Replacements in a nanobody against a bacterial ATP-binding protein

The target is an ATP-binding protein from bacteria, possibly one domain of it: MQQGESLTLEFKSDAKCLPDCDLIAAVVSLANTNGGSLILGVEGSGEVTGLHRKHQSMQGLSAFIANKTTPPVFVEVIGHQLDDCTIAQIIVQKSRQLISTSEDLLQHRRFVVA
The starting binder is a nanobody, and each chain is numbered sequentially as shown: QVQLVESGGGLVQAGASLRLSCAASGSISDFGFYIMGWYRQAPGKQRELVAAISSSGSSTNYADSVKGRFTISRDRAKNMVYLQMNSLKPEDTAVYYCNFRWIVPRGSESSWGQGTQVTVSS

Folding the sequences together gives this model.
């Protein structure tokens, strides 16, 4: 059905440096559902707060994600410049295999995502 | 999709003020995050950013050449974006375009207005 099959955009703050576990969990959730993009540096209100300095490397983000997922998830990361700050768009393709960061986290997210 | 209509351009003398308006219509409520802004293009030059504002209004961006003179603002309820242009200079003469930019799963896309002419005479 057309209405049930759309790519997702998820927005996460990085003002206080998004914890690694939350970043990876968001990527895994997208990979295990319909794919989409995770946008770092935008608040839930739509406010632009930008990337934390730890996350300024697009290649660094992609390598980190591949290293922390099983099987590895290879994402494309695009920086969007908004005057004095950057936000990152992490493009996640839907996986044909179930992606895990840990058995407990994956099981918990699978039952809660809806 | 999203349609943009600019208004408020005209011929004015240096030092005067103008207020540009941009009305956005279409499927705007479908976007959780987007950026609206004003670009300008003088004859023979590339289109350049003048001012931009995030969908929430929390983040603005100005070209150095207009800082302190121009103010971008928006009315979310009416899907309007405004550019208040004070202390206009002949160098500000250009066609001003409204822009609506949104992030799609594989990048970003833009809609543009048809432009409104601003001419500043000395």
């Amino acid at each position: 059905m057309q209405q049930g099959e759309s790519l997702t955009l998820e927005f996460k703050s990085d003002a206080k440096c998004l914890p690694d576990c939350d970043l990876i969990a968001a990527v895994v959730s997208l990979a295990n559902t319909n794919g989409g993009s995770l946008i770092l540096g935008v608040e839930g209100s739509g406010e632009v707060t930008g990337l934390h300095r730890k996350h300024q490397s697009m290649q660094g983000l992609s390598a980190f994600i591949a290293n922390k997922t099983t099987p590895p998830v290879f994402v494309e990361v695009i920086g969007h410049q908004l005057d004095d700050c950057t936000i990152a768009q992490i493009i996640v393709q839907k996986s044909r295999q179930l992606i895990s960061t840990s058995e407990d986290l994956l099981q918990h997210r699978r039952f809660v995502v809806a | 999709q999203v349609q943009l209509v600019e208004s408020g351009g005209g011929l004015v003398q240096a030092g005067a003020s103008l207020r540009l308006s941009c009305a956005a219509s279409g499927s705007i409520s479908d976007f959780g995050f987007y950026i609206m802004g004003w670009y300008r293009q003088a004859p023979g030059k590339q289109r350049e950013l003048v001012a931009a504002i995030s969908s929430s209004g929390s983040s603005t961006n100005y070209a150095d050449s207009v800082k302190g003179r121009f103010t971008i603002s928006r009315d979310r309820a009416k899907n309007m974006v405004y550019l208040q242009m004070n202390s206009l200079k002949p160098e500000d003469t250009a066609v001003y375009y409204c822009n609506f930019r949104w992030i799609v799963p594989r990048g970003s896309e833009s809609s543009w207005g048809q432009g409104t002419q601003v001419t500043v005479s000395s």
Every structure and every binding outcome below is a model's reasonable estimate, not a laboratory measurement.

Trial 1 made the replacement S58Y in CDR2 of the starting binder. Engagement of the target by the S58Y variant was predicted to wane, and the start remained the working design. Neither S58 nor Y58 was placed reliably against the target, so the contacts do not explain the loss. The exchange put a large aromatic ring where a small polar side chain had been.

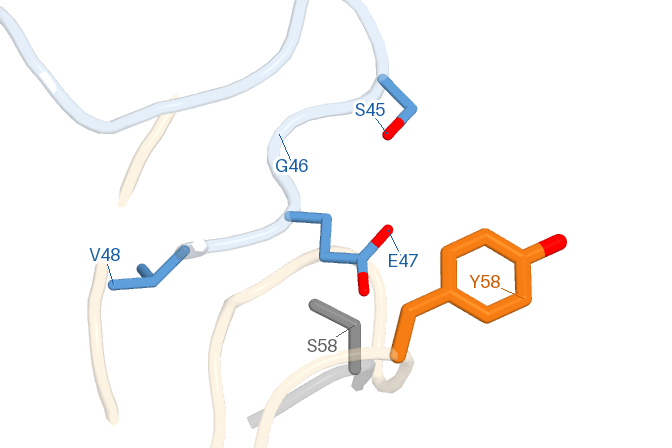
S58Y, with the old side chain in gray, the new one in orange and target residues S45, G46, E47 and V48 in blue. Dashes in these pictures mark polar contacts in a single prediction; only those that persist from model to model count as bonds in the text.

Trial 2 tested I103N, in CDR3. Set against the working design, the variant was predicted to be the inferior binder, and it was set aside. No dependable pose was available before or after. Asparagine is polar where isoleucine is greasy, so a lost hydrophobic contact is a plausible cause, though the model did not show one.

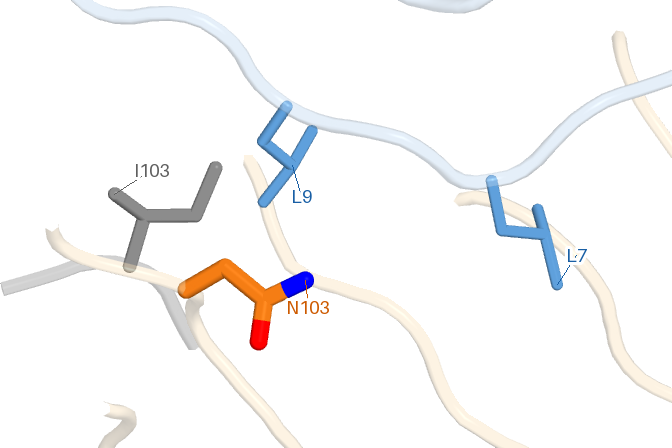
I103N, with the old binder laid onto the new pose and target residues L7 and L9 drawn.

Trial 3 tested S56H, in CDR2. Following S56H, the complex showed unchanged predicted binding, and the working design stayed as it was. H56 was modelled lying against the target's loop residues S45 and G46, whereas S56 had no reliable placement to compare. The new contact apparently added too little to matter.

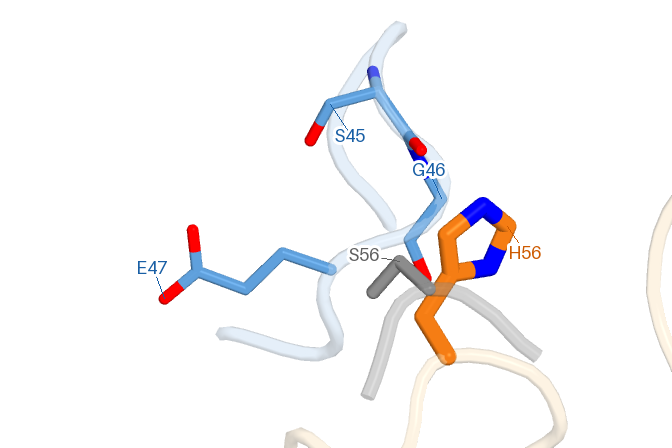
S56H beside target residues S45, G46 and E47.

Trial 4 tested G107T, in CDR3. The variant was predicted to bind the target more loosely, and G107 was kept. Neither residue had a trustworthy position at the interface. Threonine is bulkier than glycine and leaves the backbone less freedom, which may have counted against it.

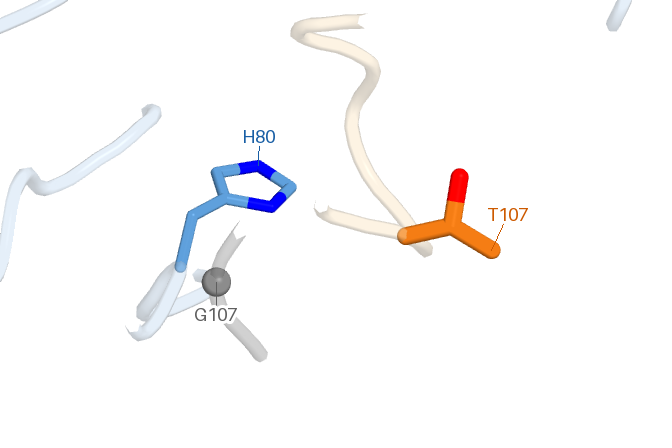
G107T, with the old binder laid onto the new pose and target residue H80 drawn.

Trial 5 tested R101W, in CDR3. With R101W in place, the binder was predicted to outbind the working design by a wide margin, and it became the new working design. R101 had no reliable placement; W101 was modelled packing against H80 and L82, on a strand of the target. A broad aromatic side chain probably suits that surface better than a flexible charged one.

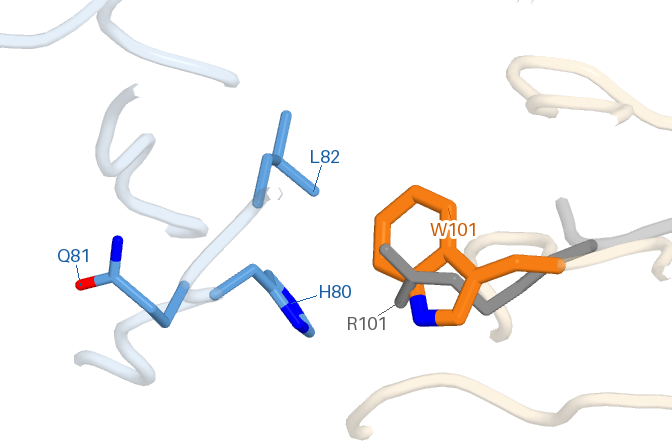
R101W beside target residues H80, Q81 and L82.

Trial 6 tested R106Q, also in CDR3. The replacement was predicted to be detrimental to binding, and R106 was kept. R106 had packed on the target's E76 and I91 and formed a salt bridge with E76; Q106 made only slight contact with Q89 and I91. The pose shifted too, costing W101 its packing on L82 and P105 its backbone hydrogen bond to Q89. Glutamine carries no charge to pair with E76, a likely reason for the loss.

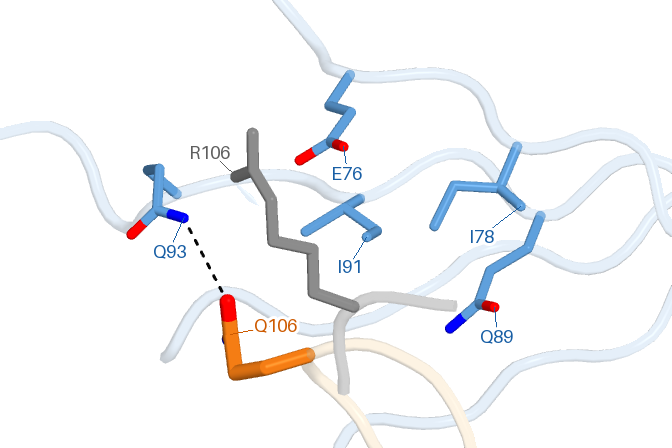
R106Q beside target residues E76, I78, Q89, I91 and Q93.

Trial 7 combined F31R and G32T in CDR1 with N61K in CDR2. Engagement of the target by the F31R/G32T/N61K variant was predicted to intensify, and this became the new working design. R31 and T32 made only light contact around target residues L7 and L9. K61 did more: where N61 had merely grazed D83 and D84, it packed on D83 and formed a salt bridge with D84. A positive charge facing two acids is the likeliest source of the gain, but the three replacements were not separated.

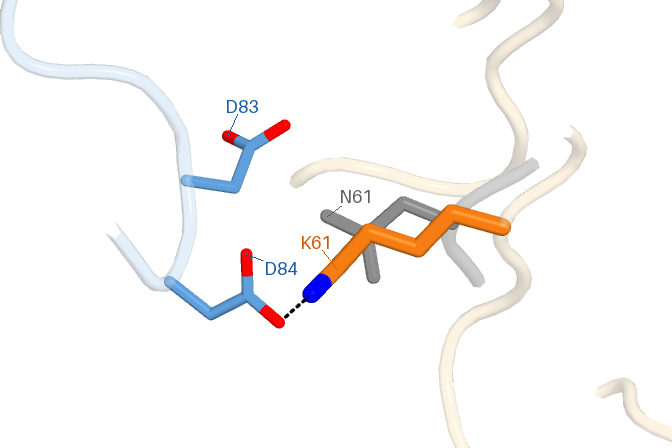
N61K beside target residues D83 and D84.

Trial 8 tested S108A, in CDR3. Set against the working design, the variant was predicted to be indistinguishable, and S108 was kept. S108 had a hydrogen bond to the target's H80, while A108 only brushed that residue. I103 gained packing on Q89. The lost hydrogen bond was apparently worth little.

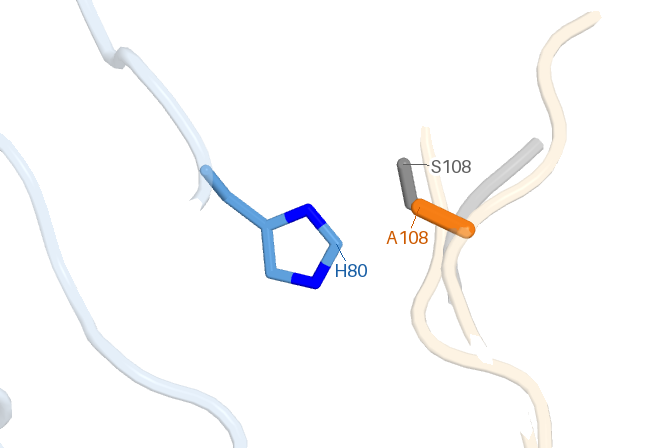
S108A beside target residue H80.

Trial 9 combined T32V in CDR1 with P105V and G107K in CDR3. Following T32V/P105V/G107K, the complex showed badly impaired predicted binding, and the working design stood. P105 had packed on L7, and both P105 and G107 had made backbone hydrogen bonds to the target's Q89. None of the three new residues had a dependable position. A long charged side chain in place of glycine may have been hard to fit, but the trial cannot assign the blame.

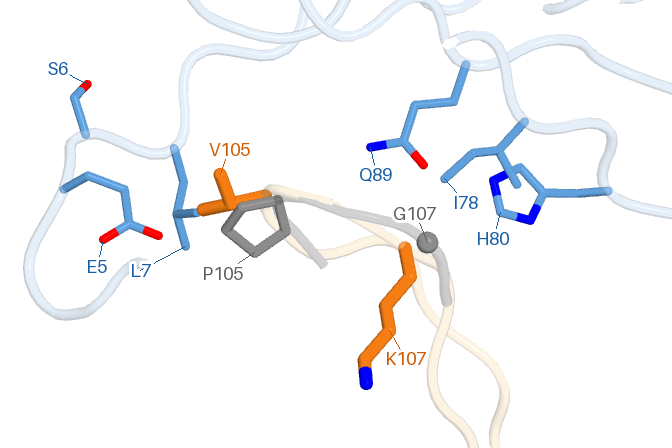
P105V and G107K beside target residues E5, S6, L7, I78, H80 and Q89.

Trial 10 combined W101N, P105I and R106N, all in CDR3. The variant was predicted to bind the target far more loosely, and it was not carried forward. The binder settled in a different pose: N101 only grazed L9, I105 lightly touched G44 and S45, and N106 had no steady contact. The working design's packing on H80 and L82 and its salt bridge with E76 were gone. Removing the aromatic ring and the positive charge together probably left too little to hold the original pose.

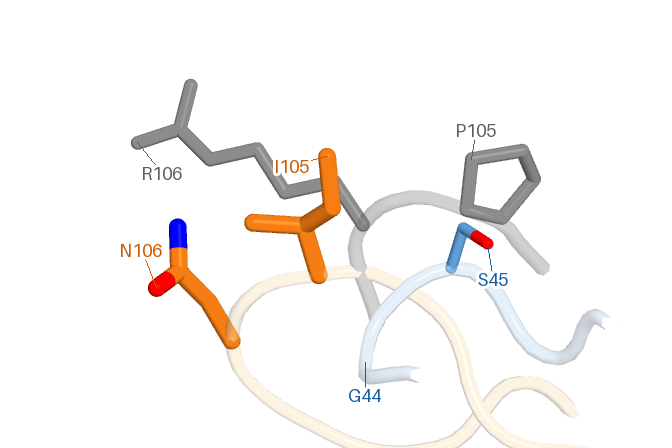
P105I and R106N, with the old binder laid onto the new pose and target residues G44 and S45 drawn.

Trial 11 combined S59N in CDR2 with G107D and S108I in CDR3. With S59N/G107D/S108I in place, the binder was predicted to underperform the working design by a wide margin, and it was dropped. N59 packed on S45 instead of E47, D107 kept the backbone hydrogen bond to Q89, and I108 packed on H80 and I87. The pose shifted, however, and F33 lost its packing on V42 and V48. The greasy contacts gained by I108 evidently did not compensate.

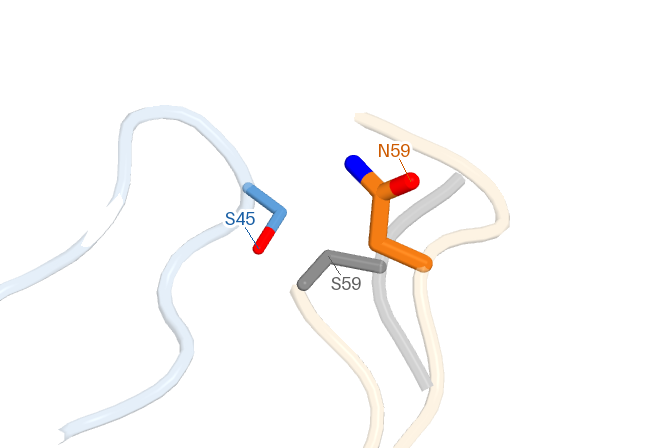
S59N, with the old binder laid onto the new pose and target residue S45 drawn.

Trial 12 combined I35T in CDR1, S56Q in CDR2 and S108R in CDR3. The combination was predicted to be strongly detrimental to binding, and the working design was retained. T35 only skimmed L82, where I35 had packed; Q56 touched the target as lightly as S56 had; R108 packed on H80. In the shifted pose, R106 no longer packed on E76, and P105 exchanged its backbone hydrogen bond to Q89 for one to S37. The smaller, more polar T35 and the bulky, charged R108 are both plausible causes.

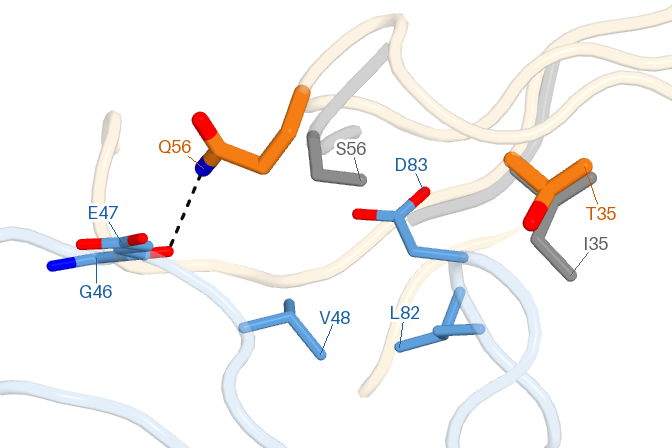
S56Q and I35T, with the old binder laid onto the new pose and target residues G46, E47, V48, L82 and D83 drawn.

Trial 13 tested R31N, in CDR1. Engagement of the target by the R31N variant was predicted to persist unchanged, and R31 was kept. R31 had only brushed L7, and N31 did the same to L7 and L9. A side chain with so little contact probably has little to lose.

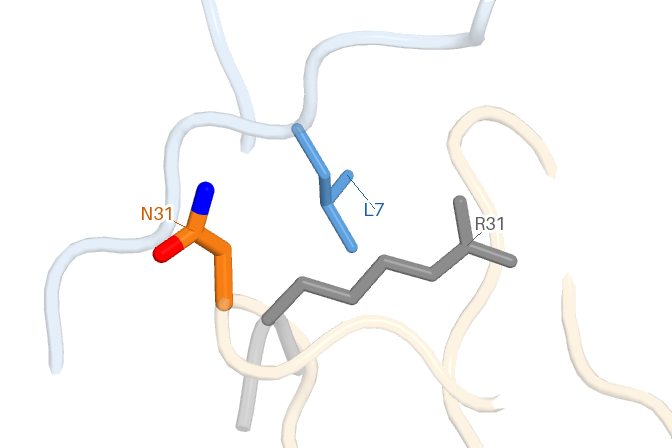
R31N beside target residue L7.

Trial 14 tested S56K, in CDR2. Set against the working design, the variant was predicted to be superior, and it became the new working design. S56 had lightly touched S45 and G46; K56 packed on F11, G44 and G46. Nearby, S54 gained a hydrogen bond to the backbone of G46, and S59 packed on G46. Lysine's long chain probably reaches target surface that serine cannot.

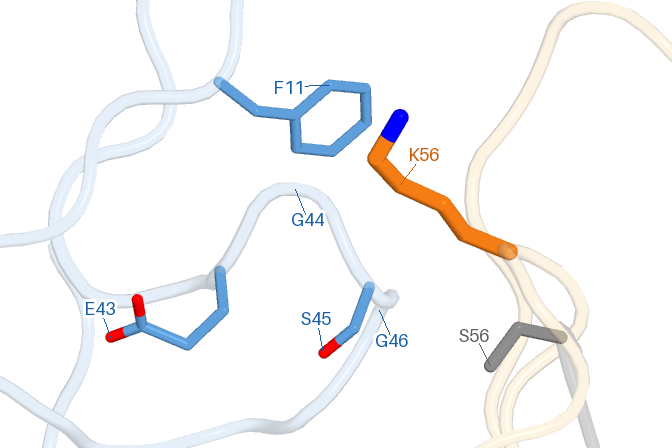
S56K beside target residues F11, E43, G44, S45 and G46.

Trial 15 combined R31H in CDR1 with I103M and G107Y in CDR3. Following R31H/I103M/G107Y, the complex showed severely impaired predicted binding, and the variant was rejected. I103 had packed on L9, H80 and Q89, and G107 had its backbone hydrogen bond to Q89; none of the new residues was reliably placed. Tyrosine's bulk in place of glycine is one possible cause among the three changes.

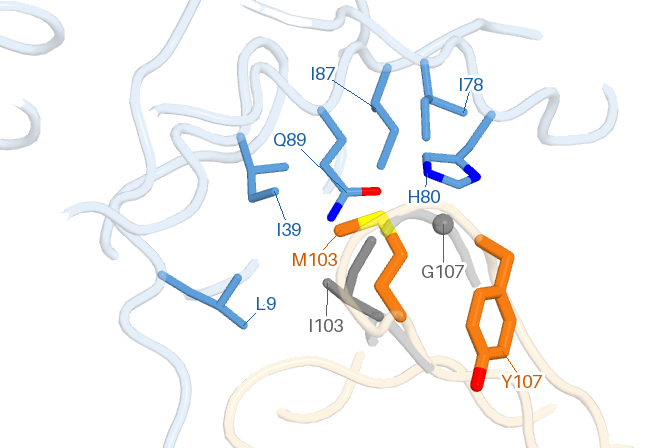
I103M and G107Y beside target residues L9, I39, I78, H80, I87 and Q89.

Trial 16 combined F33H and I35F in CDR1 with S58H in CDR2. The variant was predicted to bind the target far more loosely, and the working design was unchanged. F33 had packed on F11, V42 and V48, but H33 packed only on F11. F35 packed on V48, and H58 touched S45 as lightly as S58 had. K56 also lost its packing on G44 and G46. Histidine is more polar than phenylalanine, which probably suits the two valines poorly.

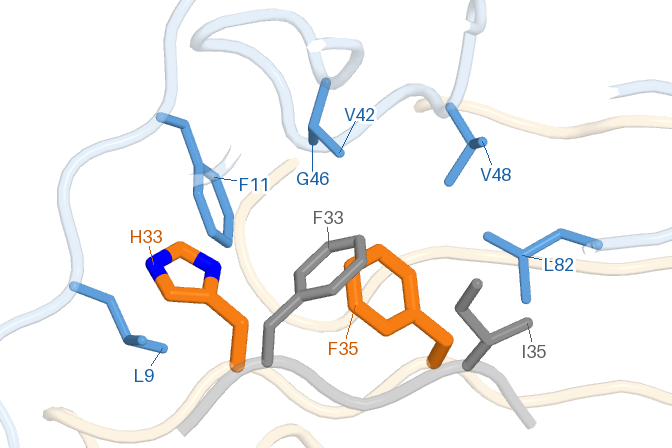
F33H and I35F beside target residues L9, F11, V42, G46, V48 and L82.

Trial 17 combined I35F in CDR1, K61H in CDR2 and S108T in CDR3. With I35F/K61H/S108T in place, the binder was predicted to fall far short of the working design, and it was discarded. K61 had formed a salt bridge with D84, and S108 a hydrogen bond to H80; the variant had no dependable pose in which to find either. Histidine is less reliably charged than lysine, so a weakened attraction to D84 may have contributed.

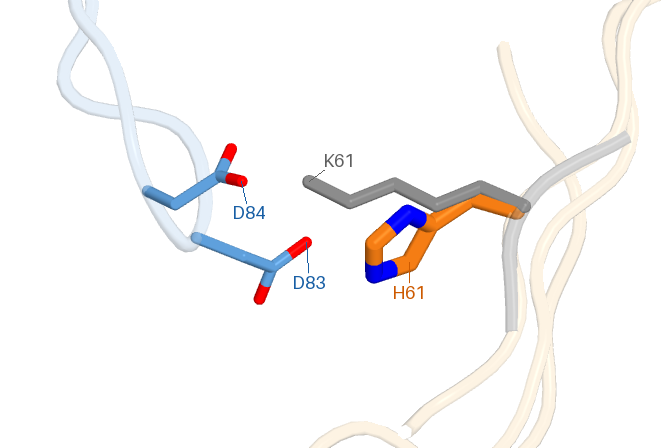
K61H, with the variant laid onto the earlier design's pose and target residues D83 and D84 drawn.

Trial 18 tested S108D, in CDR3. The replacement was predicted to be strongly detrimental to binding, and S108 was kept. D108 packed on H80 but no longer formed the hydrogen bond. Y39 lost its hydrogen bond to D83, I103 its packing on H80, and P105 its packing on E5. Since alanine had been tolerated here, the added negative charge is a likelier problem than the missing hydrogen bond.

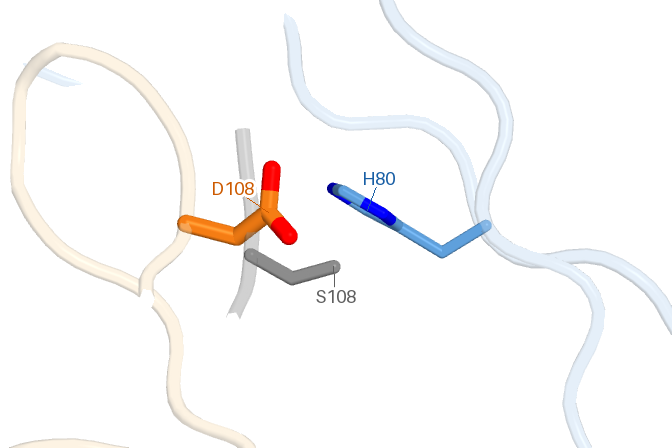
S108D beside target residue H80.

Trial 19 tested G107S, in CDR3. Engagement of the target by the G107S variant was predicted to wane sharply, and G107 was kept. The backbone hydrogen bond to Q89 disappeared, S107 made only slight contact with I78, H80 and Q89, and I103 lost its packing on L9, H80 and Q89. Even a small side chain seems to be too much at this position.

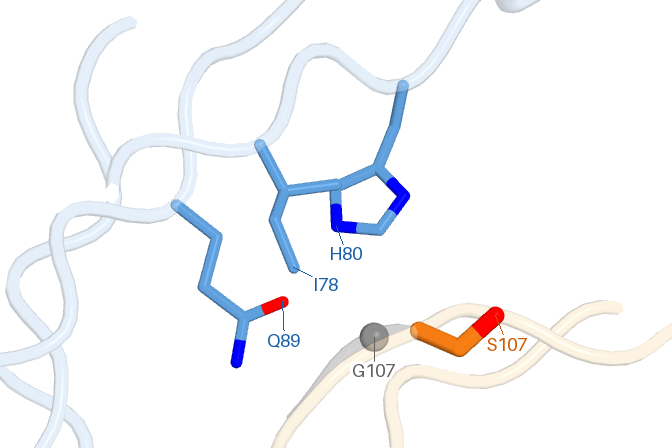
G107S beside target residues I78, H80 and Q89.

The best design overall was the one from trial 14, which carries F31R, G32T, S56K, N61K and R101W and is predicted to bind far better than the start: QVQLVESGGGLVQAGASLRLSCAASGSISDRTFYIMGWYRQAPGKQRELVAAISSKGSSTKYADSVKGRFTISRDRAKNMVYLQMNSLKPEDTAVYYCNFWWIVPRGSESSWGQGTQVTVSS

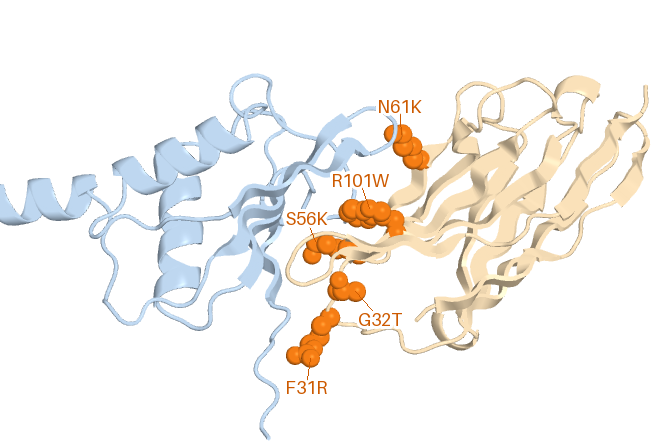
The whole complex, with the target in pale blue, the binder in pale orange and the side chains that differ from the start as orange spheres.

The predictions favor a binder whose CDR3 lies along the target strands holding E76, H80, L82 and Q89. Position 101 favors a large aromatic residue against H80 and L82, and position 106 an arginine to pair with E76. Position 103 favors a greasy side chain: asparagine did worse, and methionine failed only in company. Position 107 is best left as glycine, since every replacement tried there lost ground, two of them on their own. Position 108 should stay small and uncharged; serine and alanine fared alike, while aspartate did far worse. P105 is worth keeping, though its replacements were never tested alone.

In CDR2, lysine is favored at 56 for its reach across F11, G44 and G46, and probably at 61 for its charge opposite D83 and D84. In CDR1, F33 and I35 are best kept greasy and at their present size, a lesson drawn only from combined replacements. Position 31 barely matters, at least between arginine and asparagine. Above all, the predictions warn against side chains added at 107, negative charge at 108 and the loss of positive charge opposite the target's acids.